The binder covered a surface of bacterial tyrosyl-tRNA synthetase made of one face of a helix, an adjoining loop, and a nearby group of strands and loops.

Target sequence: MKILLAKEIIARFHTEADADAAEQEFINRFQKGAMPEEMPEFTFEAGIAITNLLKDAGLVNSTSDAMRMIRQGAVKQDGEKVEDTKLVPAAGTAVYQVGKRKFARVTIS

The starting design was a three-helix minibinder of 63 residues: SAAAREALLEFFQRMLRQYIQGGKSDLAINNLYSNALSFMRERGDEDGVRRLKEFMEREYDSQ

All structures and binding outcomes here were computed, and none were measured. Each candidate was made from the parent sequence, the best design up to that point, and compared with it. Substitutions were carried forward only where stated, and position numbers refer to the binder.

## Candidate 1

With N to A at position 35, A to W at 36 and F to K at 39, the binder was predicted to grip the target far worse. All three positions had faced target F26, but the candidate could not be placed reliably. Bulk or charge beside that ring may have been responsible.

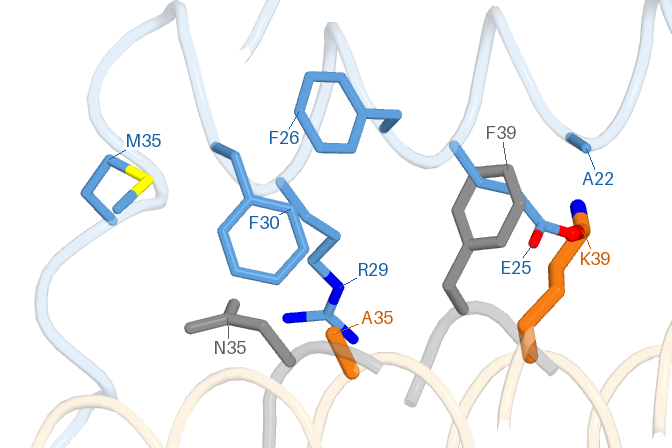
Substitutions at 35 and 39 near target F26, R29 and F30, with old side chains gray, new ones orange and target residues blue. Here and below, any dashes link polar atoms that lie close in one sampled model; a bond that most other predictions lack is treated as absent in the text.

## Candidate 2

Under F to W at position 11 and R to Y at 14, predicted binding was much worse. Binder F11 had rested against target E23 and I27, while position 14 had no stable contact. No dependable complex emerged, leaving the cause unresolved.

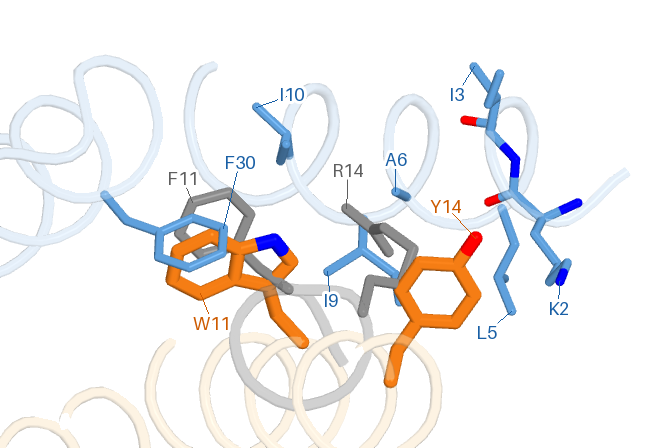
F to W at 11 and R to Y at 14, with target residues including I9, I10 and F30.

## Candidate 3

The binder was changed by F to L at position 39, and predicted binding was impaired. The ring had spanned target A22, E25, F26 and R29, whereas leucine reached only F26. Hydrophobicity alone was apparently insufficient here.

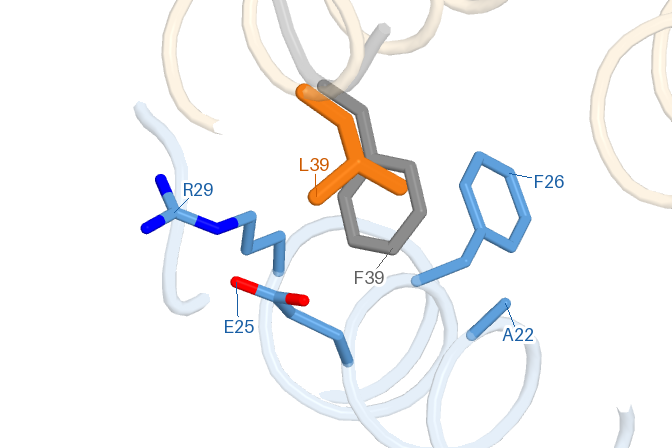
F to L at 39 beside target A22, E25, F26 and R29.

## Candidate 4

The binder was altered by A to S at position 4, F to E at 11 and Y to Q at 60, and its modelled grip loosened greatly. Binder Y60 had lain against target K100 and R101, and the new glutamate risked repulsion from target E23. Without a trustworthy pose, these effects could not be separated.

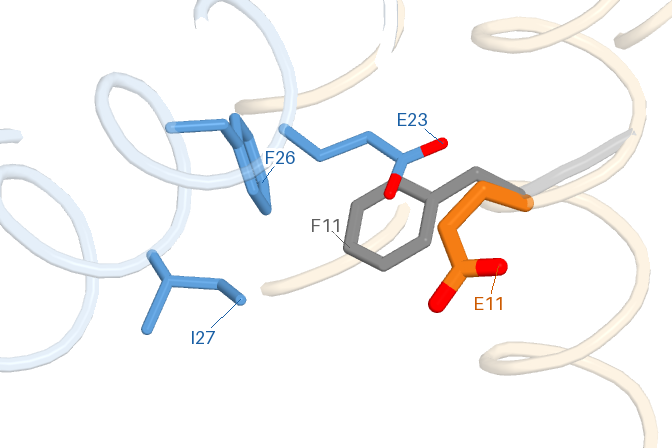
F to E at 11, laid onto the parent's pose, near target E23, F26 and I27.

## Candidate 5

With N to A at position 35, the target was predicted to be engaged better than by the parent sequence. Alanine kept the contacts with target F26, F30 and M35, although binder F39 lost touch with target R29. A methyl group probably suited these nonpolar neighbors better than an amide, and alanine also favors helices. This candidate became the parent sequence.

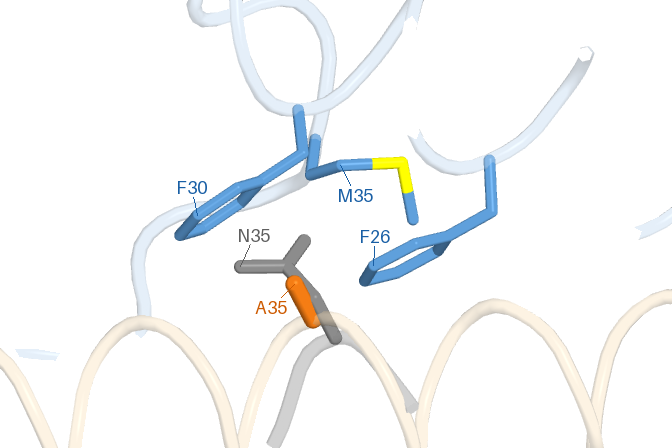
N to A at 35 among target F26, F30 and M35.

## Candidate 6

In a word, the prediction for L to I at position 27 was worse. Both side chains touched target F103, so the contacts offered no explanation. Isoleucine branches close to the backbone and may have fitted the helix less comfortably.

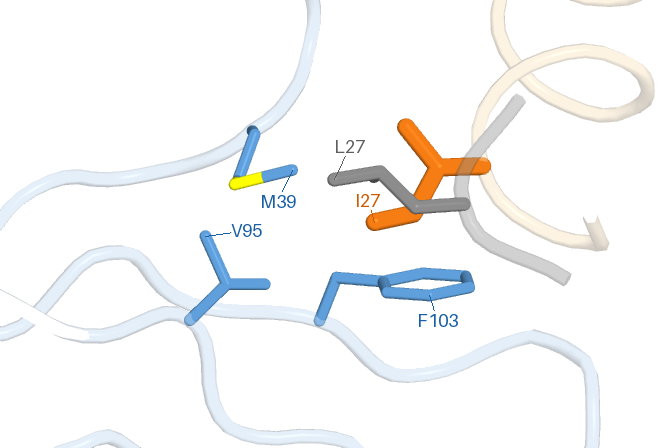
L to I at 27 near target M39, V95 and F103.

## Candidate 7

With A to Y at position 7, V replacing L at 8 and D to W at 26, the expected grip was far worse. Positions 7 and 8 had only grazed the target helix, but binder D26 had hydrogen-bonded to target Q97 and lain beside K100. Losing that polar fit was one possible cause, though no reliable pose was available to confirm it.

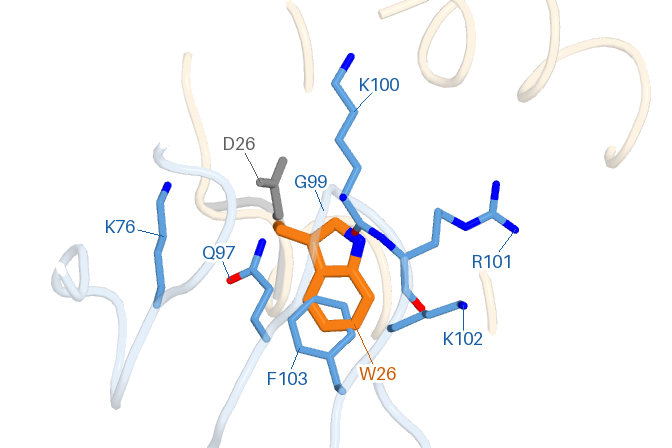
D to W at 26, laid onto the parent's pose, near target Q97 and K100.

## Candidate 8

Under N to Y at position 30 and S to W at 38, predicted binding was essentially unaffected. Tyrosine gave up hydrogen bonds to target R101 and the K100 backbone, but kept F103 and reached target M39. Tryptophan extended its position's contact from target P36 to R29 and M35, while binder E42 came close to the like-charged target E25. Gains and losses may have cancelled, and the parent sequence stayed.

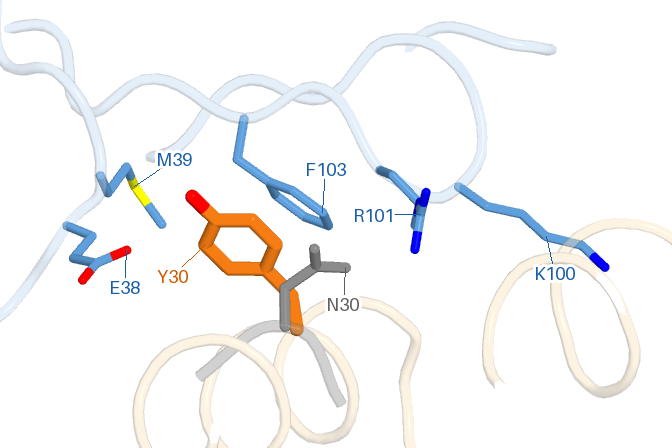
N to Y at 30 near target M39, K100, R101 and F103.

## Candidate 9

The binder was again changed by F to L at position 39, now alongside alanine at 35, and a severe impairment was predicted. Leucine held only target F26, surrendering A22, E25 and M35. In both backgrounds, the broad ring appeared to cover surface that leucine could not.

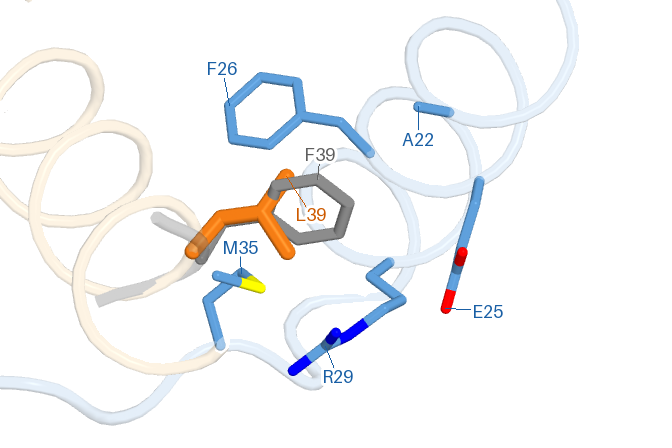
F to L at 39 beside target A22, E25, F26 and M35.

## Candidate 10

The binder was altered by L to Y at position 27 and F to M at 39, which loosened its computed grip. Tyrosine added target M39 to the existing F103 contact, and binder L8 gained target A22. The new methionine kept target A22, E25 and F26 but lost M35. The missing ring may have mattered, though either substitution could have been at fault.

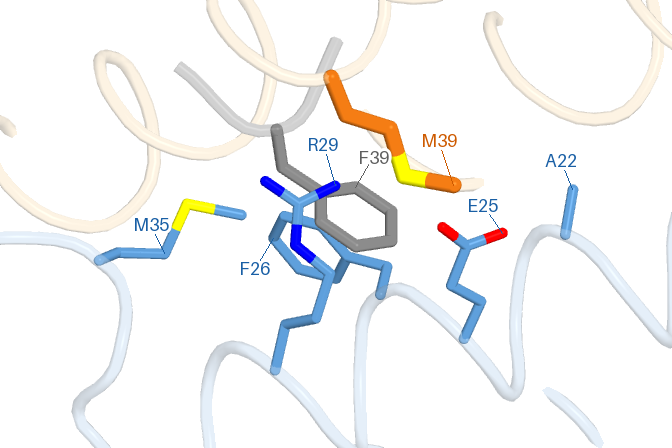
F to M at 39 beside target A22, E25, F26 and M35.

## Candidate 11

With N to A at position 30 and F to R at 39, predicted engagement fell far below that of the parent sequence. Alanine could not reproduce the side-chain hydrogen bonding to the target's K100–R101 loop, and arginine brought charge to a site bordering target F26. Either might explain why no credible complex was found.

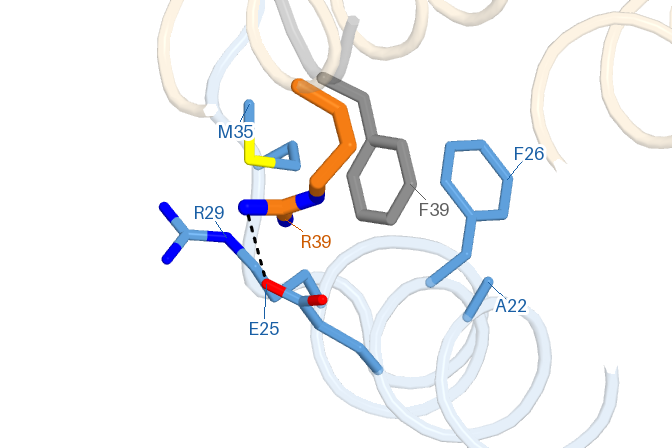
F to R at 39 near target E25, F26 and R29.

## Candidate 12

The predicted verdict on M to R at position 15 and F to H at 39 was much worse. Both original side chains had leaned on target F26, and the candidate had no convincing placement. Polar replacements probably made a poor covering for that ring.

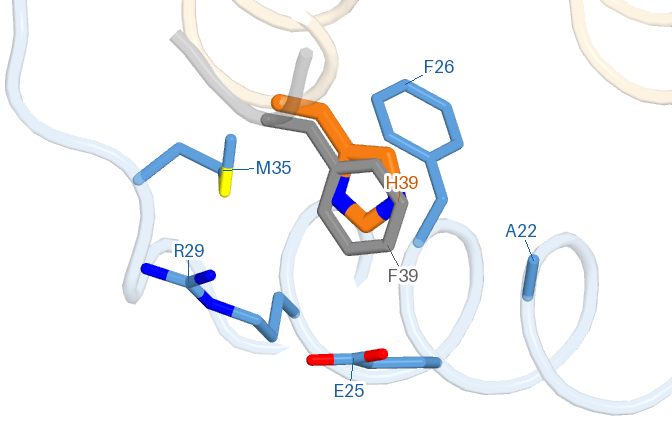
F to H at 39 near target A22, F26 and M35.

## Candidate 13

With A to G at position 7, F to Y at 39 and R to I at 43, the binder was predicted to grip worse. Tyrosine preserved the ring's contacts and added a hydrogen bond to target E25. Glycine lost a faint contact with target A19, and position 43 remained unengaged. The contacts explained little, although glycine may have destabilized the first helix.

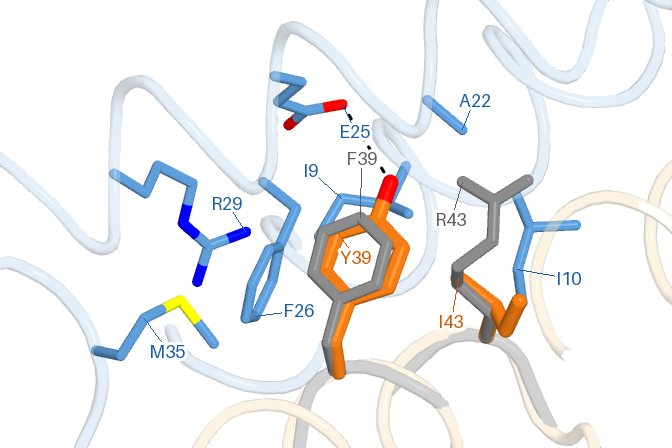
F to Y at 39 and R to I at 43, with the old binder laid onto the new pose, showing target residues including E25 and F26.

## Candidate 14

Under A to M at position 7, F to L at 12 and N to Q at 31, predicted binding was better. Methionine settled against target E16 and A19, where alanine had made only glancing contacts. Leucine retained target F26, and glutamine still just brushed F30. Binder L8 gained target A22 and binder A36 met F26 more fully, while binder A3 left target T15. Closer seating along the target helix plausibly helped, though no single substitution could be credited. This candidate became the parent sequence.

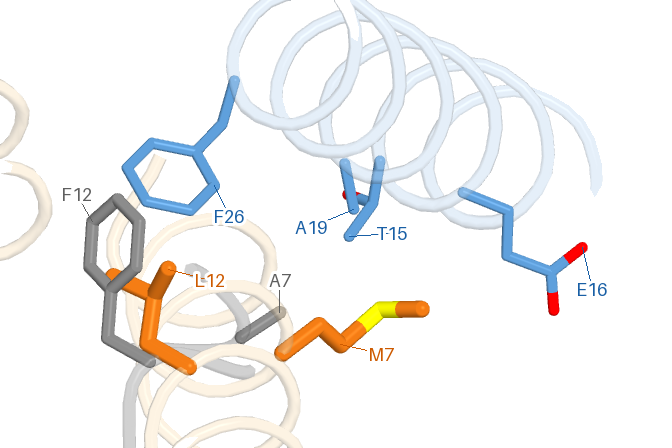
A to M at 7 and F to L at 12, with target E16, A19 and F26.

## Candidate 15

The binder was changed by N to E at position 30 and K to E at 53, and enhanced binding was predicted. Glutamate at 30 exchanged a hydrogen bond to the target K100 backbone for a salt bridge with R101, while staying against F103. Binder L27 also reached target V95. Position 53 made no lasting contact, so the salt bridge was the likelier explanation, though it was not tested alone. Both substitutions entered the parent sequence.

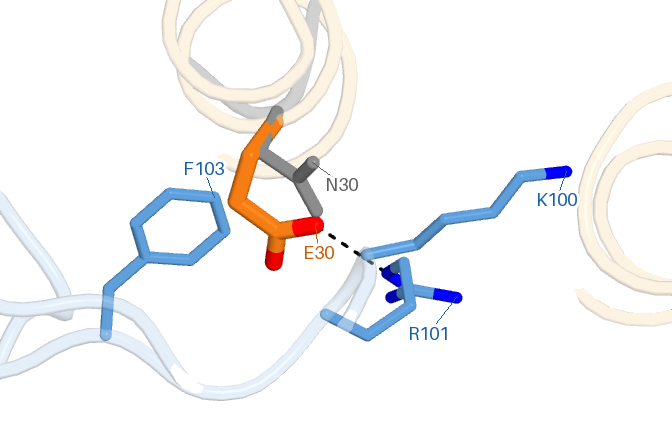
N to E at 30 beside target K100, R101 and F103.

## Candidate 16

The binder was altered by F to N at position 11, L to M at 32 and Q to N at 63, and its modelled grip stayed about as it was. Asparagine at 11 lost target I27 but hydrogen-bonded to E23, while binder M15 spread onto both, perhaps compensating. Methionine at 32 kept target F30 but lost F26, and position 63 remained marginal. Binder M7 gained target T15, and binder L27 lost V95. The parent sequence was retained.

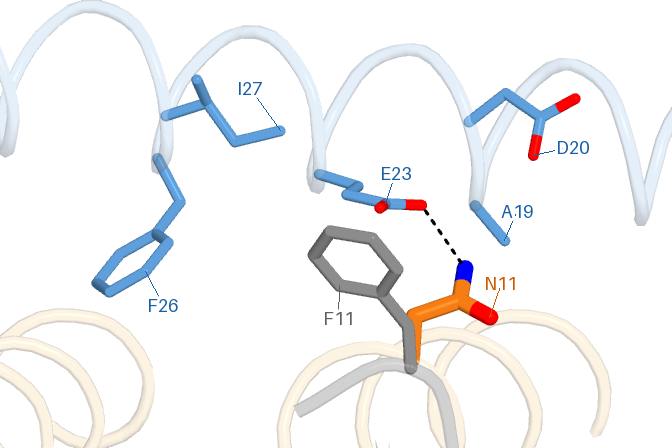
F to N at 11 near target E23 and I27.

## Candidate 17

With S to P at position 25 and Q to N at 31, the target was predicted to be engaged worse than by the parent sequence. Position 25 stayed clear of the target, and position 31 still skimmed target F30. Binder L27 lost target V95, so proline in the preceding loop may have shifted the start of the second helix.

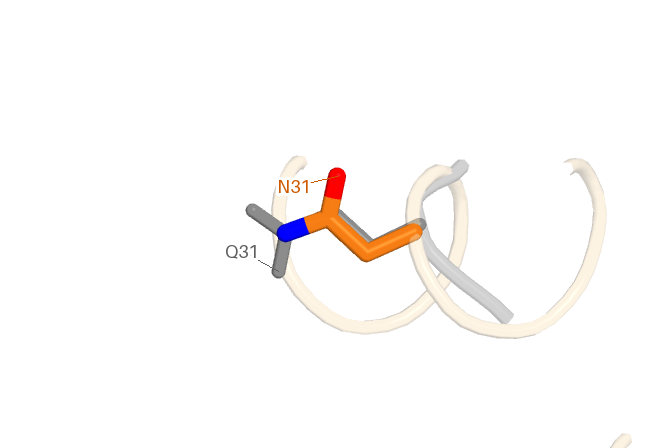
Q to N at 31, with no target residue close enough to be drawn.

## Candidate 18

For L to V at position 12 and A to V at 36, the prediction was far worse. Both original residues had touched target F26, and the candidate could not be positioned with confidence. Valine is shorter than leucine, bulkier than alanine and less suited to helices than either, so it may have spoiled the fit at either site.

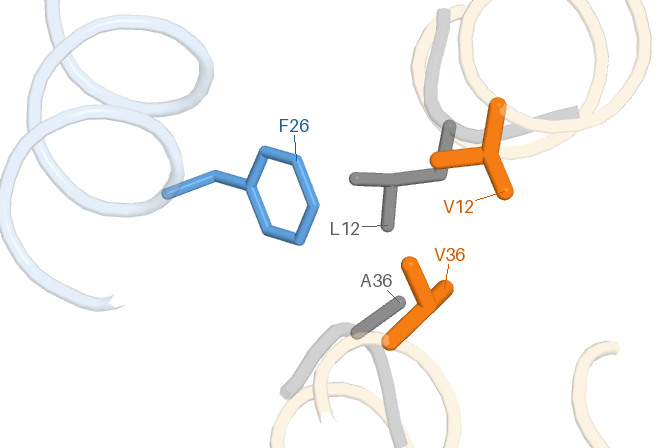
L to V at 12 and A to V at 36 beside target F26.

## Candidate 19

With A to Q at position 4 and R to W at 43, the binder was expected to grip far worse. Glutamine gained a hydrogen bond to target D18, but tryptophan lost arginine's light contacts with target A22 and E25, and binder L8 came away from A22 and E23. The peripheral bond apparently could not offset poorer seating along the target helix.

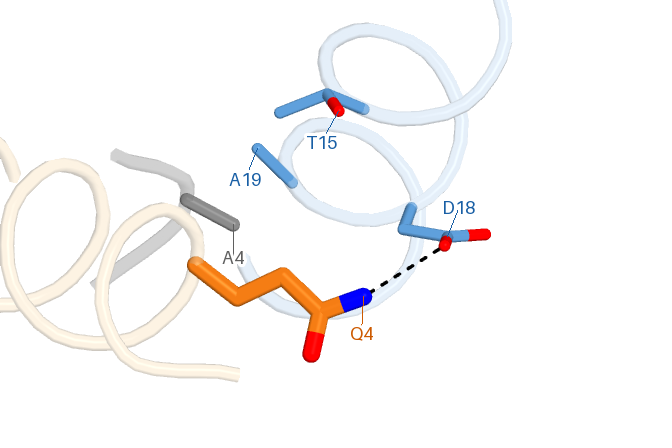
A to Q at 4 near target T15, D18 and A19.

## What the target favored

Candidate 15 was the best design, predicted to bind far better than the start and with a confidently modelled interface. It carried M7, L12, E30, Q31, A35 and E53.

Final sequence: SAAAREMLLEFLQRMLRQYIQGGKSDLAIEQLYSAALSFMRERGDEDGVRRLEEFMEREYDSQ

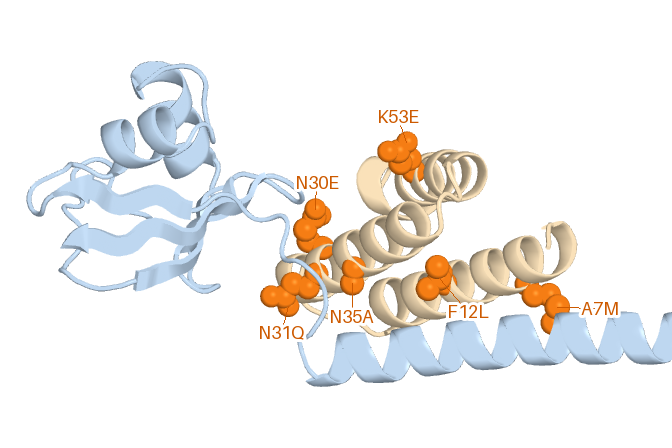
The final complex, with the target pale blue, the binder pale orange and side chains differing from the start as orange spheres.

The predictions favored a close nonpolar covering for target F26 and its neighbors F30 and M35, supplied by binder L12, M15, L32, A35, A36 and F39. The clearest preferences, from single substitutions, were alanine over asparagine at 35, phenylalanine over leucine at 39, and leucine over isoleucine at 27, beside target F103. Binder M7, L8 and F11 extended the contact along the target helix, although asparagine at 11 was tolerated in combination with other changes.

Around the target's charged residues, the favored design used complementary polar groups. Binder E30 and D61 paired with target R101, binder E42 with R29, and binder D26 hydrogen-bonded to Q97. Binder Y33 and M56 lay against target R101, and binder Y60 against both K100 and R101.

The predictions argued against replacing F39 and, less certainly because those changes came in groups, against enlarging A36 or placing charge against target F26. An added hydrogen bond or a larger side chain did not by itself signal better predicted binding.